# Recognizing a charged helical surface on a hemerythrin-like protein

A helical surface that mixes acidic, basic and nonpolar side chains poses a problem of placement. A binder must cover the nonpolar patches while compensating for the water it strips from neighboring charges. Here the surface belongs to a hemerythrin-like metal-binding protein from Cyanophyceae, and the binder is an antibody Fv.

Target sequence: MNLLVWTTDYESGYASIDQQHQNLLQLLNHLSQAISDRAETDTLQLILNELELETLNHFRDEEKLMGANNYPGYLCHRAAHDNVEREVAKFVAAFATNPDNLNQESLATFSQLILDHICQEDLPMLQSLNSPDPAENELTAANLF

Starting Fv: VH: QVQLQESGAEVMKPGASVKISCKATGYTFTRYYMEWMKQRPGGGLEYIGEIRASNGETYYNEKFKGKATFTADTSSNTAYMQLSSLTSEDSAVYYCARGLSYLDYWGQGTTLTVSS VL: DIELTQSPATLSVTPGDSVSLSCRASQSIQSDLHWYQQKSHEPPRLLIKYADIPESGIPSRFSGSGSGTDFTLSINSVETEDFGMYFCGQEFEDLFTFGGGTKLEIK

In silico complex, binder last:
Amino acid sequence: MNLLVWTTDYESGYASIDQQHQNLLQLLNHLSQAISDRAETDTLQLILNELELETLNHFRDEEKLMGANNYPGYLCHRAAHDNVEREVAKFVAAFATNPDNLNQESLATFSQLILDHICQEDLPMLQSLNSPDPAENELTAANLF
Amino acid sequence: QVQLQESGAEVMKPGASVKISCKATGYTFTRYYMEWMKQRPGGGLEYIGEIRASNGETYYNEKFKGKATFTADTSSNTAYMQLSSLTSEDSAVYYCARGLSYLDYWGQGTTLTVSS
Amino acid sequence: DIELTQSPATLSVTPGDSVSLSCRASQSIQSDLHWYQQKSHEPPRLLIKYADIPESGIPSRFSGSGSGTDFTLSINSVETEDFGMYFCGQEFEDLFTFGGGTKLEIK
Repeated sequence: MNLLVWTTDYESGYASIDQQHQNLLQLLNHLSQAISDRAETDTLQLILNELELETLNHFRDEEKLMGANNYPGYLCHRAAHDNVEREVAKFVAAFATNPDNLNQESLATFSQLILDHICQEDLPMLQSLNSPDPAENELTAANLF
Repeated sequence: QVQLQESGAEVMKPGASVKISCKATGYTFTRYYMEWMKQRPGGGLEYIGEIRASNGETYYNEKFKGKATFTADTSSNTAYMQLSSLTSEDSAVYYCARGLSYLDYWGQGTTLTVSS
Repeated sequence: DIELTQSPATLSVTPGDSVSLSCRASQSIQSDLHWYQQKSHEPPRLLIKYADIPESGIPSRFSGSGSGTDFTLSINSVETEDFGMYFCGQEFEDLFTFGGGTKLEIK
């Protein structure tokens, strides 16, 4: 798997969410490096658990953000989260069955799932929350004054 | 390994308040939500609410607003639930659990008995 | 709120029997349904997540299936240690909800 690099194309304007996306990329790179280094099964398990945790907590934080803002795409975005969460659970289960199921090919596939979710679901959602609509324009303008 | 250790059983009088603790070990406390559940004898599980340990943000089931109050102490990795204005309806076992989309580790439970 | 309806309320079986427990959601929750086991005087423990993925360390006789609104927990060849309560649970919009439970008891 090639090194995942954070670029300004990933910046959403939501600092906490941007940090979570950076943390996910860093964890994916760490896991890739550990696989290349032929790290012990216990070490791989720790990094994989951290990736699972970061992914699931990131999605919970996004879902709370969407709920708090009455994001009209909540159901579709929640469904996308549920799909990735299920794939993470499959990853963890596959590693538990046979450590060789975690390799550069399977990690590359999962990494692309995460990147696609960030670019196709998270960034458009965050852009939508920062864009005023008729009702929110009036509330936002009032708060600025 | 992951462990959630709750405080011991409590016997309280009506009208009192109680604070139940949940100490987390074996994981990074600040990275998870802590969930709270109530189970009456012979009853199902009821969700009370949650706290995000990193920033103290709380979310309550409407049924428990004004009854339950959550706090977290990141220096001791301990979550707390305070129950106020106790009545016999509050007699139950109370669980903390580590929360993702599911509840993967549970405390042993705290039995609360409210009797006059 | 999403309601989870479990059936049957009680299931009396002999060790070695195979059983199925039902959980029905009031609206589609896709595969976001999780199963918990609670033995007498113990806290619940997670058995199955996302409808059909076993938690680590769960015996292979436990399996889950379903999506949308109808979900099943299957126990192939019940053992004496399996008797107790079984709950389904889900989370939606910051609210966890649980089914009323199925008690698995010895016949």

All structures and binding outcomes described here are computed, and none is measured in an assay. Binder residues are labeled VH or VL and numbered sequentially along each chain. Each mutant is built on and compared with the current lead, initially the starting Fv.

## VL Gln30Phe

VL Gln30, in CDR-L1, rests against target Ala79. Replacing it with phenylalanine is predicted to be neutral, and glutamine stays. The ring also reaches target Asp82, but losses elsewhere, including the salt bridge from VL Lys49 to target Glu52, may offset that gain.

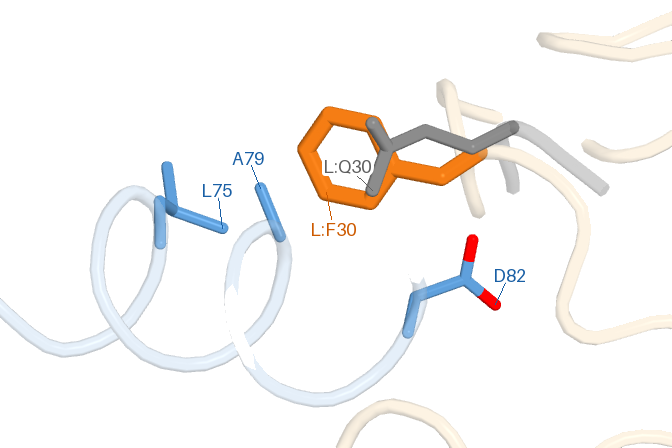
VL Gln30Phe, with the old side chain gray, the new one orange, and target Leu75, Ala79 and Asp82 blue. Dashes in these pictures mark polar contacts in a single prediction; the text follows the consensus of the predictions, so the two can differ.

## VH Tyr102Trp

In CDR-H3, VH Tyr102 lies against target Leu56. The calculation has no real preference for tryptophan, so the current lead stands. The larger ring meets the same leucine and finds no further partner.

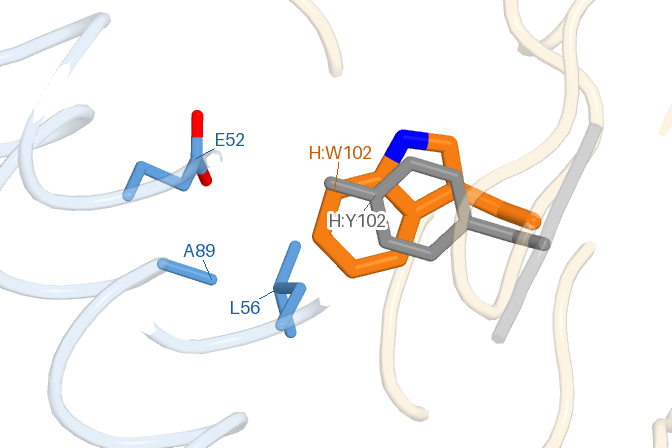
VH Tyr102Trp with target Glu52, Leu56 and Ala89.

## VH Arg31Leu

VH Arg31, in CDR-H1, forms salt bridges with target Glu50 and Glu54 and a backbone hydrogen bond with Asn57. The leucine mutant underperforms in silico and is set aside. It keeps the backbone bond and touches target Leu53, but this nonpolar contact apparently cannot repay the lost charge pairing.

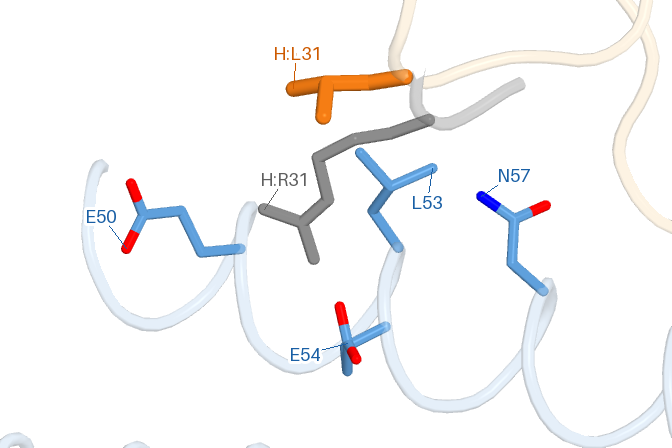
VH Arg31Leu beside target Glu50, Leu53, Glu54 and Asn57.

## VH Leu100Glu

VH Leu100, in CDR-H3, covers target Leu53 and Leu56 and makes a backbone hydrogen bond with Arg60. Glutamate is disfavored by the calculation, and leucine remains. The new side chain contacts target Leu56 and Asn57 but leaves Leu53. Desolvating a carboxylate against a nonpolar patch is the likely cost.

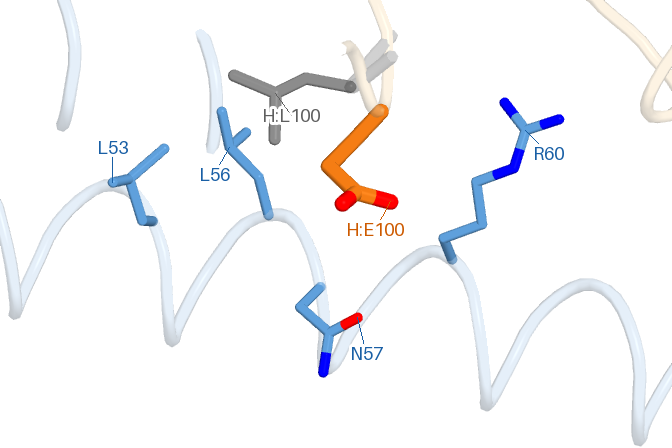
VH Leu100Glu with target Leu53, Leu56, Asn57 and Arg60.

## VL Ile53Val

VL Ile53, in CDR-L2, sits against target Ala89. With valine, one carbon smaller, the mutant outperforms in silico and becomes the current lead.

Valine touches target Lys90 as well as Ala89. Elsewhere, VL Asp94 gains a salt bridge with target Arg60, while other contacts lapse, including the hydrogen bond from VH Tyr33 to target Asp61. The smaller side chain may let the Fv settle differently, but these mixed changes offer no clear explanation.

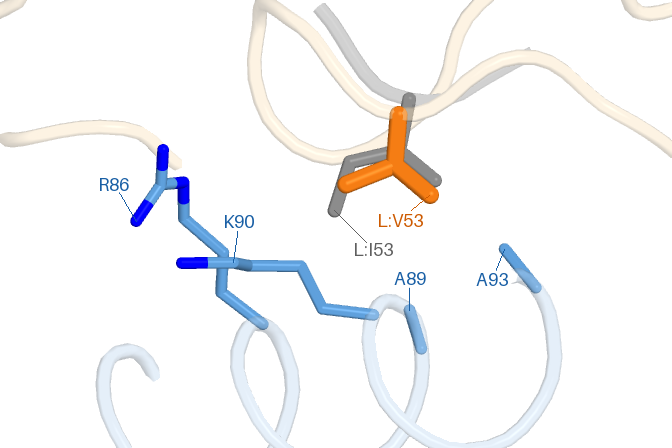
VL Ile53Val near target Arg86, Ala89, Lys90 and Ala93.

## VH Ser101Ala

VH Ser101, in CDR-H3, hydrogen-bonds to target Glu85. Removing its hydroxyl is predicted to be neutral, and serine is retained. Alanine only grazes the glutamate, which suggests that the bond is worth little more than the bonds to water it displaces.

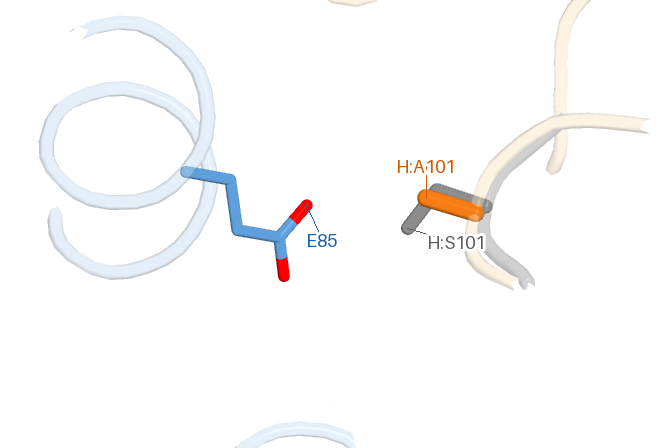
VH Ser101Ala beside target Glu85.

## VH Arg31Ser

In the current lead, VH Arg31 touches target Leu53 while pairing with Glu50 and Glu54. The calculation disfavors serine, which is not kept. Only the backbone hydrogen bond with target Asn57 survives. Together with the leucine mutant, this points to a need for a long, positively charged side chain.

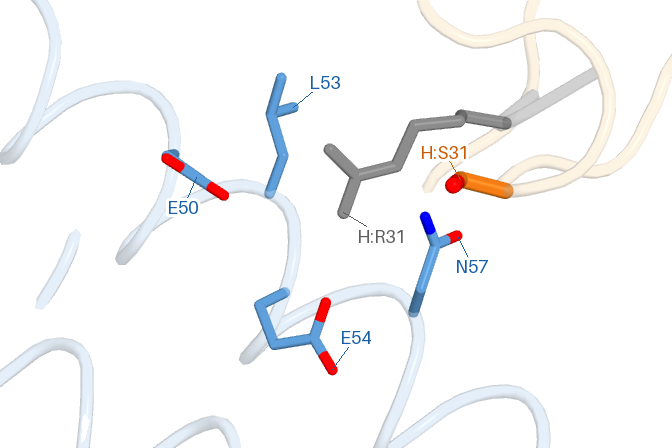
VH Arg31Ser with target Glu50, Leu53, Glu54 and Asn57.

## VH Leu100Gly

Glycine removes the side chain of VH Leu100, which now leans on target Leu56. The replacement is predicted to be deleterious and is dropped. Glycine makes a backbone hydrogen bond with target Arg60 but gives up the Leu56 contact. As with glutamate, poorer hydrophobic packing is a plausible cause, perhaps compounded here by a more flexible loop.

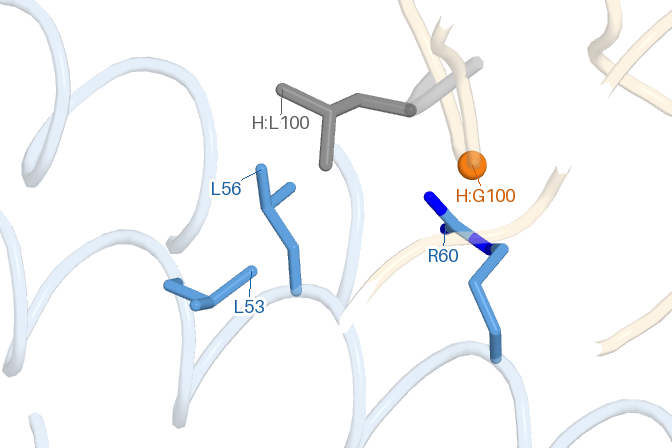
VH Leu100Gly near target Leu53, Leu56 and Arg60.

## VH Tyr32Trp and VL Tyr50Leu

VH Tyr32, in CDR-H1, contacts target Leu53. VL Tyr50, in CDR-L2, lies across target Glu85, Arg86 and Ala89 and hydrogen-bonds to Glu85. With tryptophan and leucine in their respective places, the mutant underperforms in silico by a wide margin, and neither is kept.

Tryptophan still meets target Leu53, whereas leucine loses the Glu85 hydrogen bond and the Ala89 contact. This casts suspicion on the VL replacement, but neither change is examined alone.

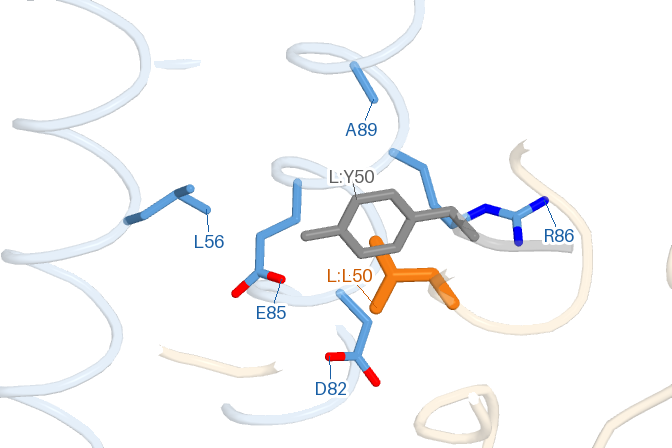
VL Tyr50Leu with target Glu85, Arg86 and Ala89.

## VL Asp94Ile

VL Asp94, in CDR-L3, forms salt bridges with target Arg60 and Lys64. Isoleucine performs about equally in silico, leaving the current lead unchanged. It lies along target Lys64 and makes a backbone hydrogen bond with Arg60. These contacts, with new hydrogen bonds elsewhere, may compensate for the missing charge.

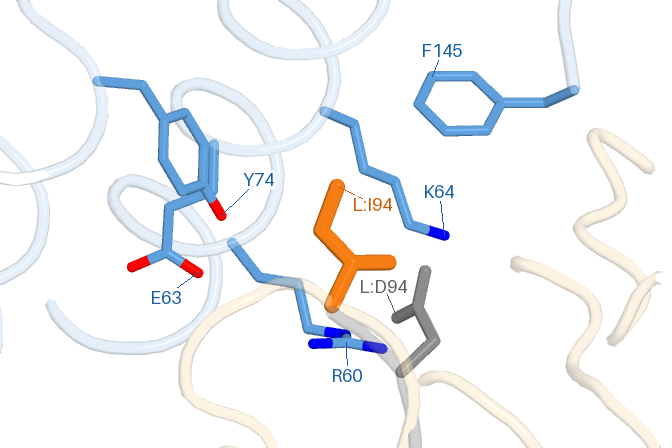
VL Asp94Ile near target Arg60, Glu63, Lys64 and Tyr74.

## VL Gln30Met and VL Glu91Asp

VL Gln30 touches target Ala79. VL Glu91, in CDR-L3, holds target Arg78 through a salt bridge and a backbone hydrogen bond, while lying near the like charge of Glu63. The combination of methionine and aspartate is disfavored by the calculation and is discarded.

Methionine keeps the Ala79 contact. Aspartate keeps the salt bridge and avoids target Glu63, but loses the backbone bond, and neighboring VL Phe92 leaves target Tyr74 and Leu75. The shorter acid may shift the loop, although the effects of the two replacements cannot be separated.

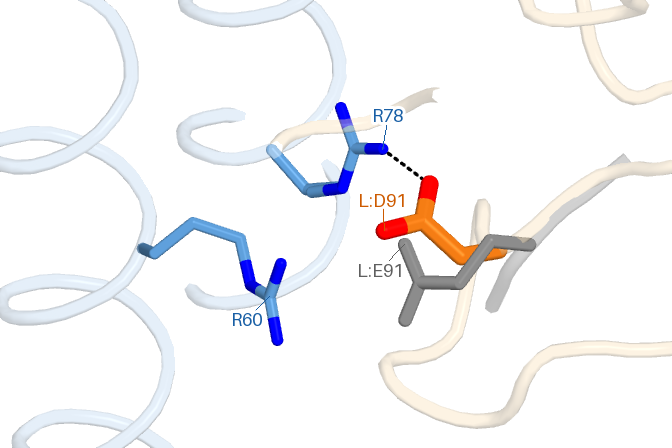
VL Glu91Asp with target Arg60 and Arg78.

## VL Asp32Ser

VL Asp32, in CDR-L1, pairs with target Arg78 and also presses against the negatively charged Asp82. Serine is predicted to be beneficial and joins VL Val53 in the current lead.

Serine hydrogen-bonds to both target residues, and adjacent VL Ser31 gains a hydrogen bond to target Asp82. A hydroxyl can donate and accept, which suits a position between opposite charges. Relief of repulsion probably helps outweigh the lost salt bridge.

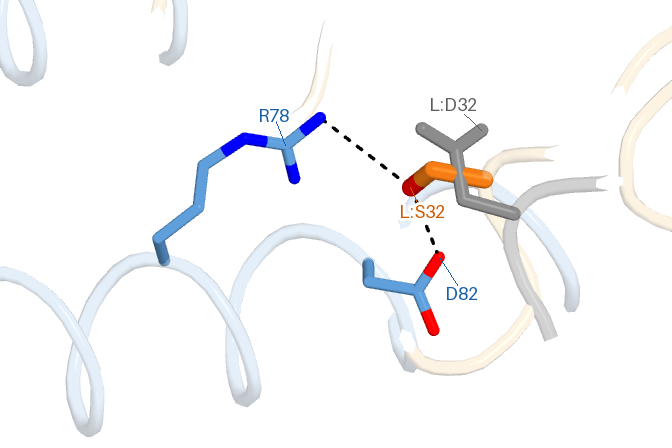
VL Asp32Ser beside target Arg78 and Asp82.

## VH Ser101Tyr and VL Gln30Glu

VH Ser101 offers just its hydrogen bond to target Glu85, while VL Gln30 now touches target Ala79 and Asp82. The mutant bearing tyrosine and glutamate is favored by the calculation, and both replacements pass into the current lead.

Tyrosine nestles among target Leu56, Phe59, Arg60, Glu63, Arg78 and Glu85, hydrogen-bonding to Glu63 and the backbone of Arg60. VL Glu30 keeps the contacts of glutamine but brings a like charge near target Asp82. Filling the space between helices with a ring is a plausible source of the gain, though no mutant isolates it.

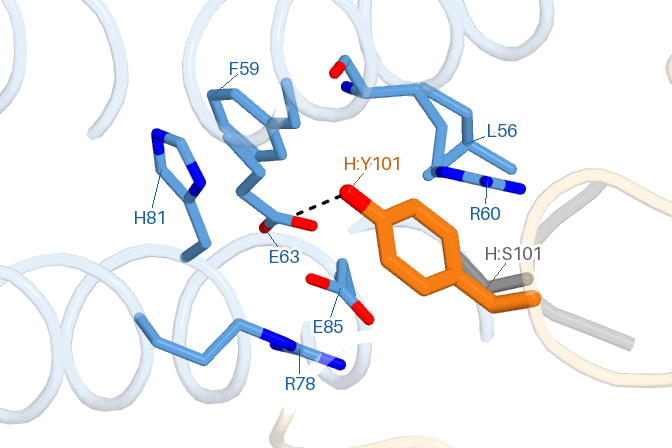
VH Ser101Tyr among target Leu56, Phe59, Arg60, Glu63, Arg78, His81 and Glu85.

## VL Phe92Tyr

VL Phe92, in CDR-L3, now rests on target Arg78 and Ala79, with a backbone hydrogen bond to Arg78. Adding a hydroxyl is predicted to be neutral, so phenylalanine stays. Tyrosine preserves these contacts and bonds to the backbone of target Ala79, perhaps merely repaying the cost of its own desolvation.

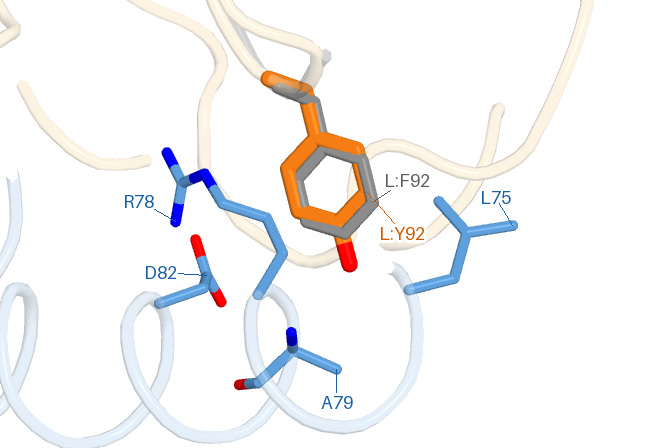
VL Phe92Tyr with target Leu75, Arg78, Ala79 and Asp82.

## VH Glu50Asp

VH Glu50, in CDR-H2, forms salt bridges with target Arg60 and Lys64. Shortened to aspartate, it gives a mutant that underperforms in silico and is not adopted. The bridges persist, but VH Tyr59 loses target Lys64, and VH Leu100 no longer nestles against target Asn57 and Arg60. Reaching the same partners with a shorter side chain may disturb the surrounding fit.

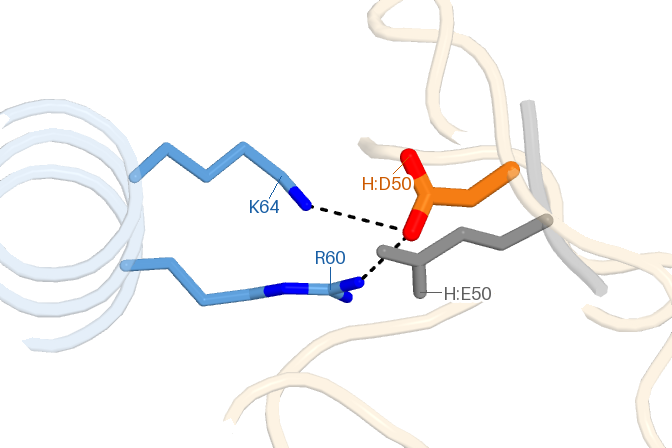
VH Glu50Asp beside target Arg60 and Lys64.

## The resulting Fv and what the target asks of it

The best design carries VH Ser101Tyr with VL Gln30Glu, Asp32Ser and Ile53Val. It far outperforms the starting Fv in silico, and its interface is predicted with confidence.

Final Fv: VH: QVQLQESGAEVMKPGASVKISCKATGYTFTRYYMEWMKQRPGGGLEYIGEIRASNGETYYNEKFKGKATFTADTSSNTAYMQLSSLTSEDSAVYYCARGLYYLDYWGQGTTLTVSS VL: DIELTQSPATLSVTPGDSVSLSCRASQSIESSLHWYQQKSHEPPRLLIKYADVPESGIPSRFSGSGSGTDFTLSINSVETEDFGMYFCGQEFEDLFTFGGGTKLEIK

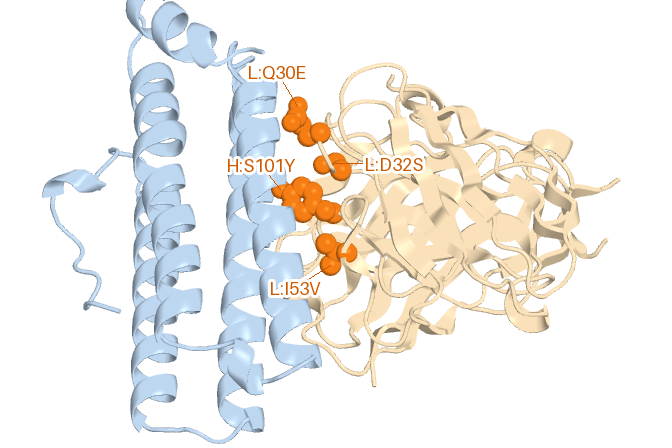
The whole final complex, with the target pale blue, the binder pale orange and the side chains that differ from the start as orange spheres.

The predictions favor charges with sufficient reach where the target groups residues of one sign: arginine at VH 31 for target Glu50 and Glu54, and glutamate at VH 50 for target Arg60 and Lys64. Where opposite charges adjoin, at target Arg78 and Asp82, they prefer a small, neutral hydroxyl at VL 32.

For packing, they favor leucine at VH 100 over target Leu56 and the compact valine at VL 53. Tyrosines at VH 101 and VL 50 appear to combine broad contact with hydrogen bonding, although that evidence comes from paired replacements.

The calculations argue against removing the charge at VH 31, shortening the acid at VH 50, placing an acid or glycine at VH 100, or keeping aspartate at VL 32. A larger ring or an extra hydrogen bond is not, by itself, enough to improve predicted binding.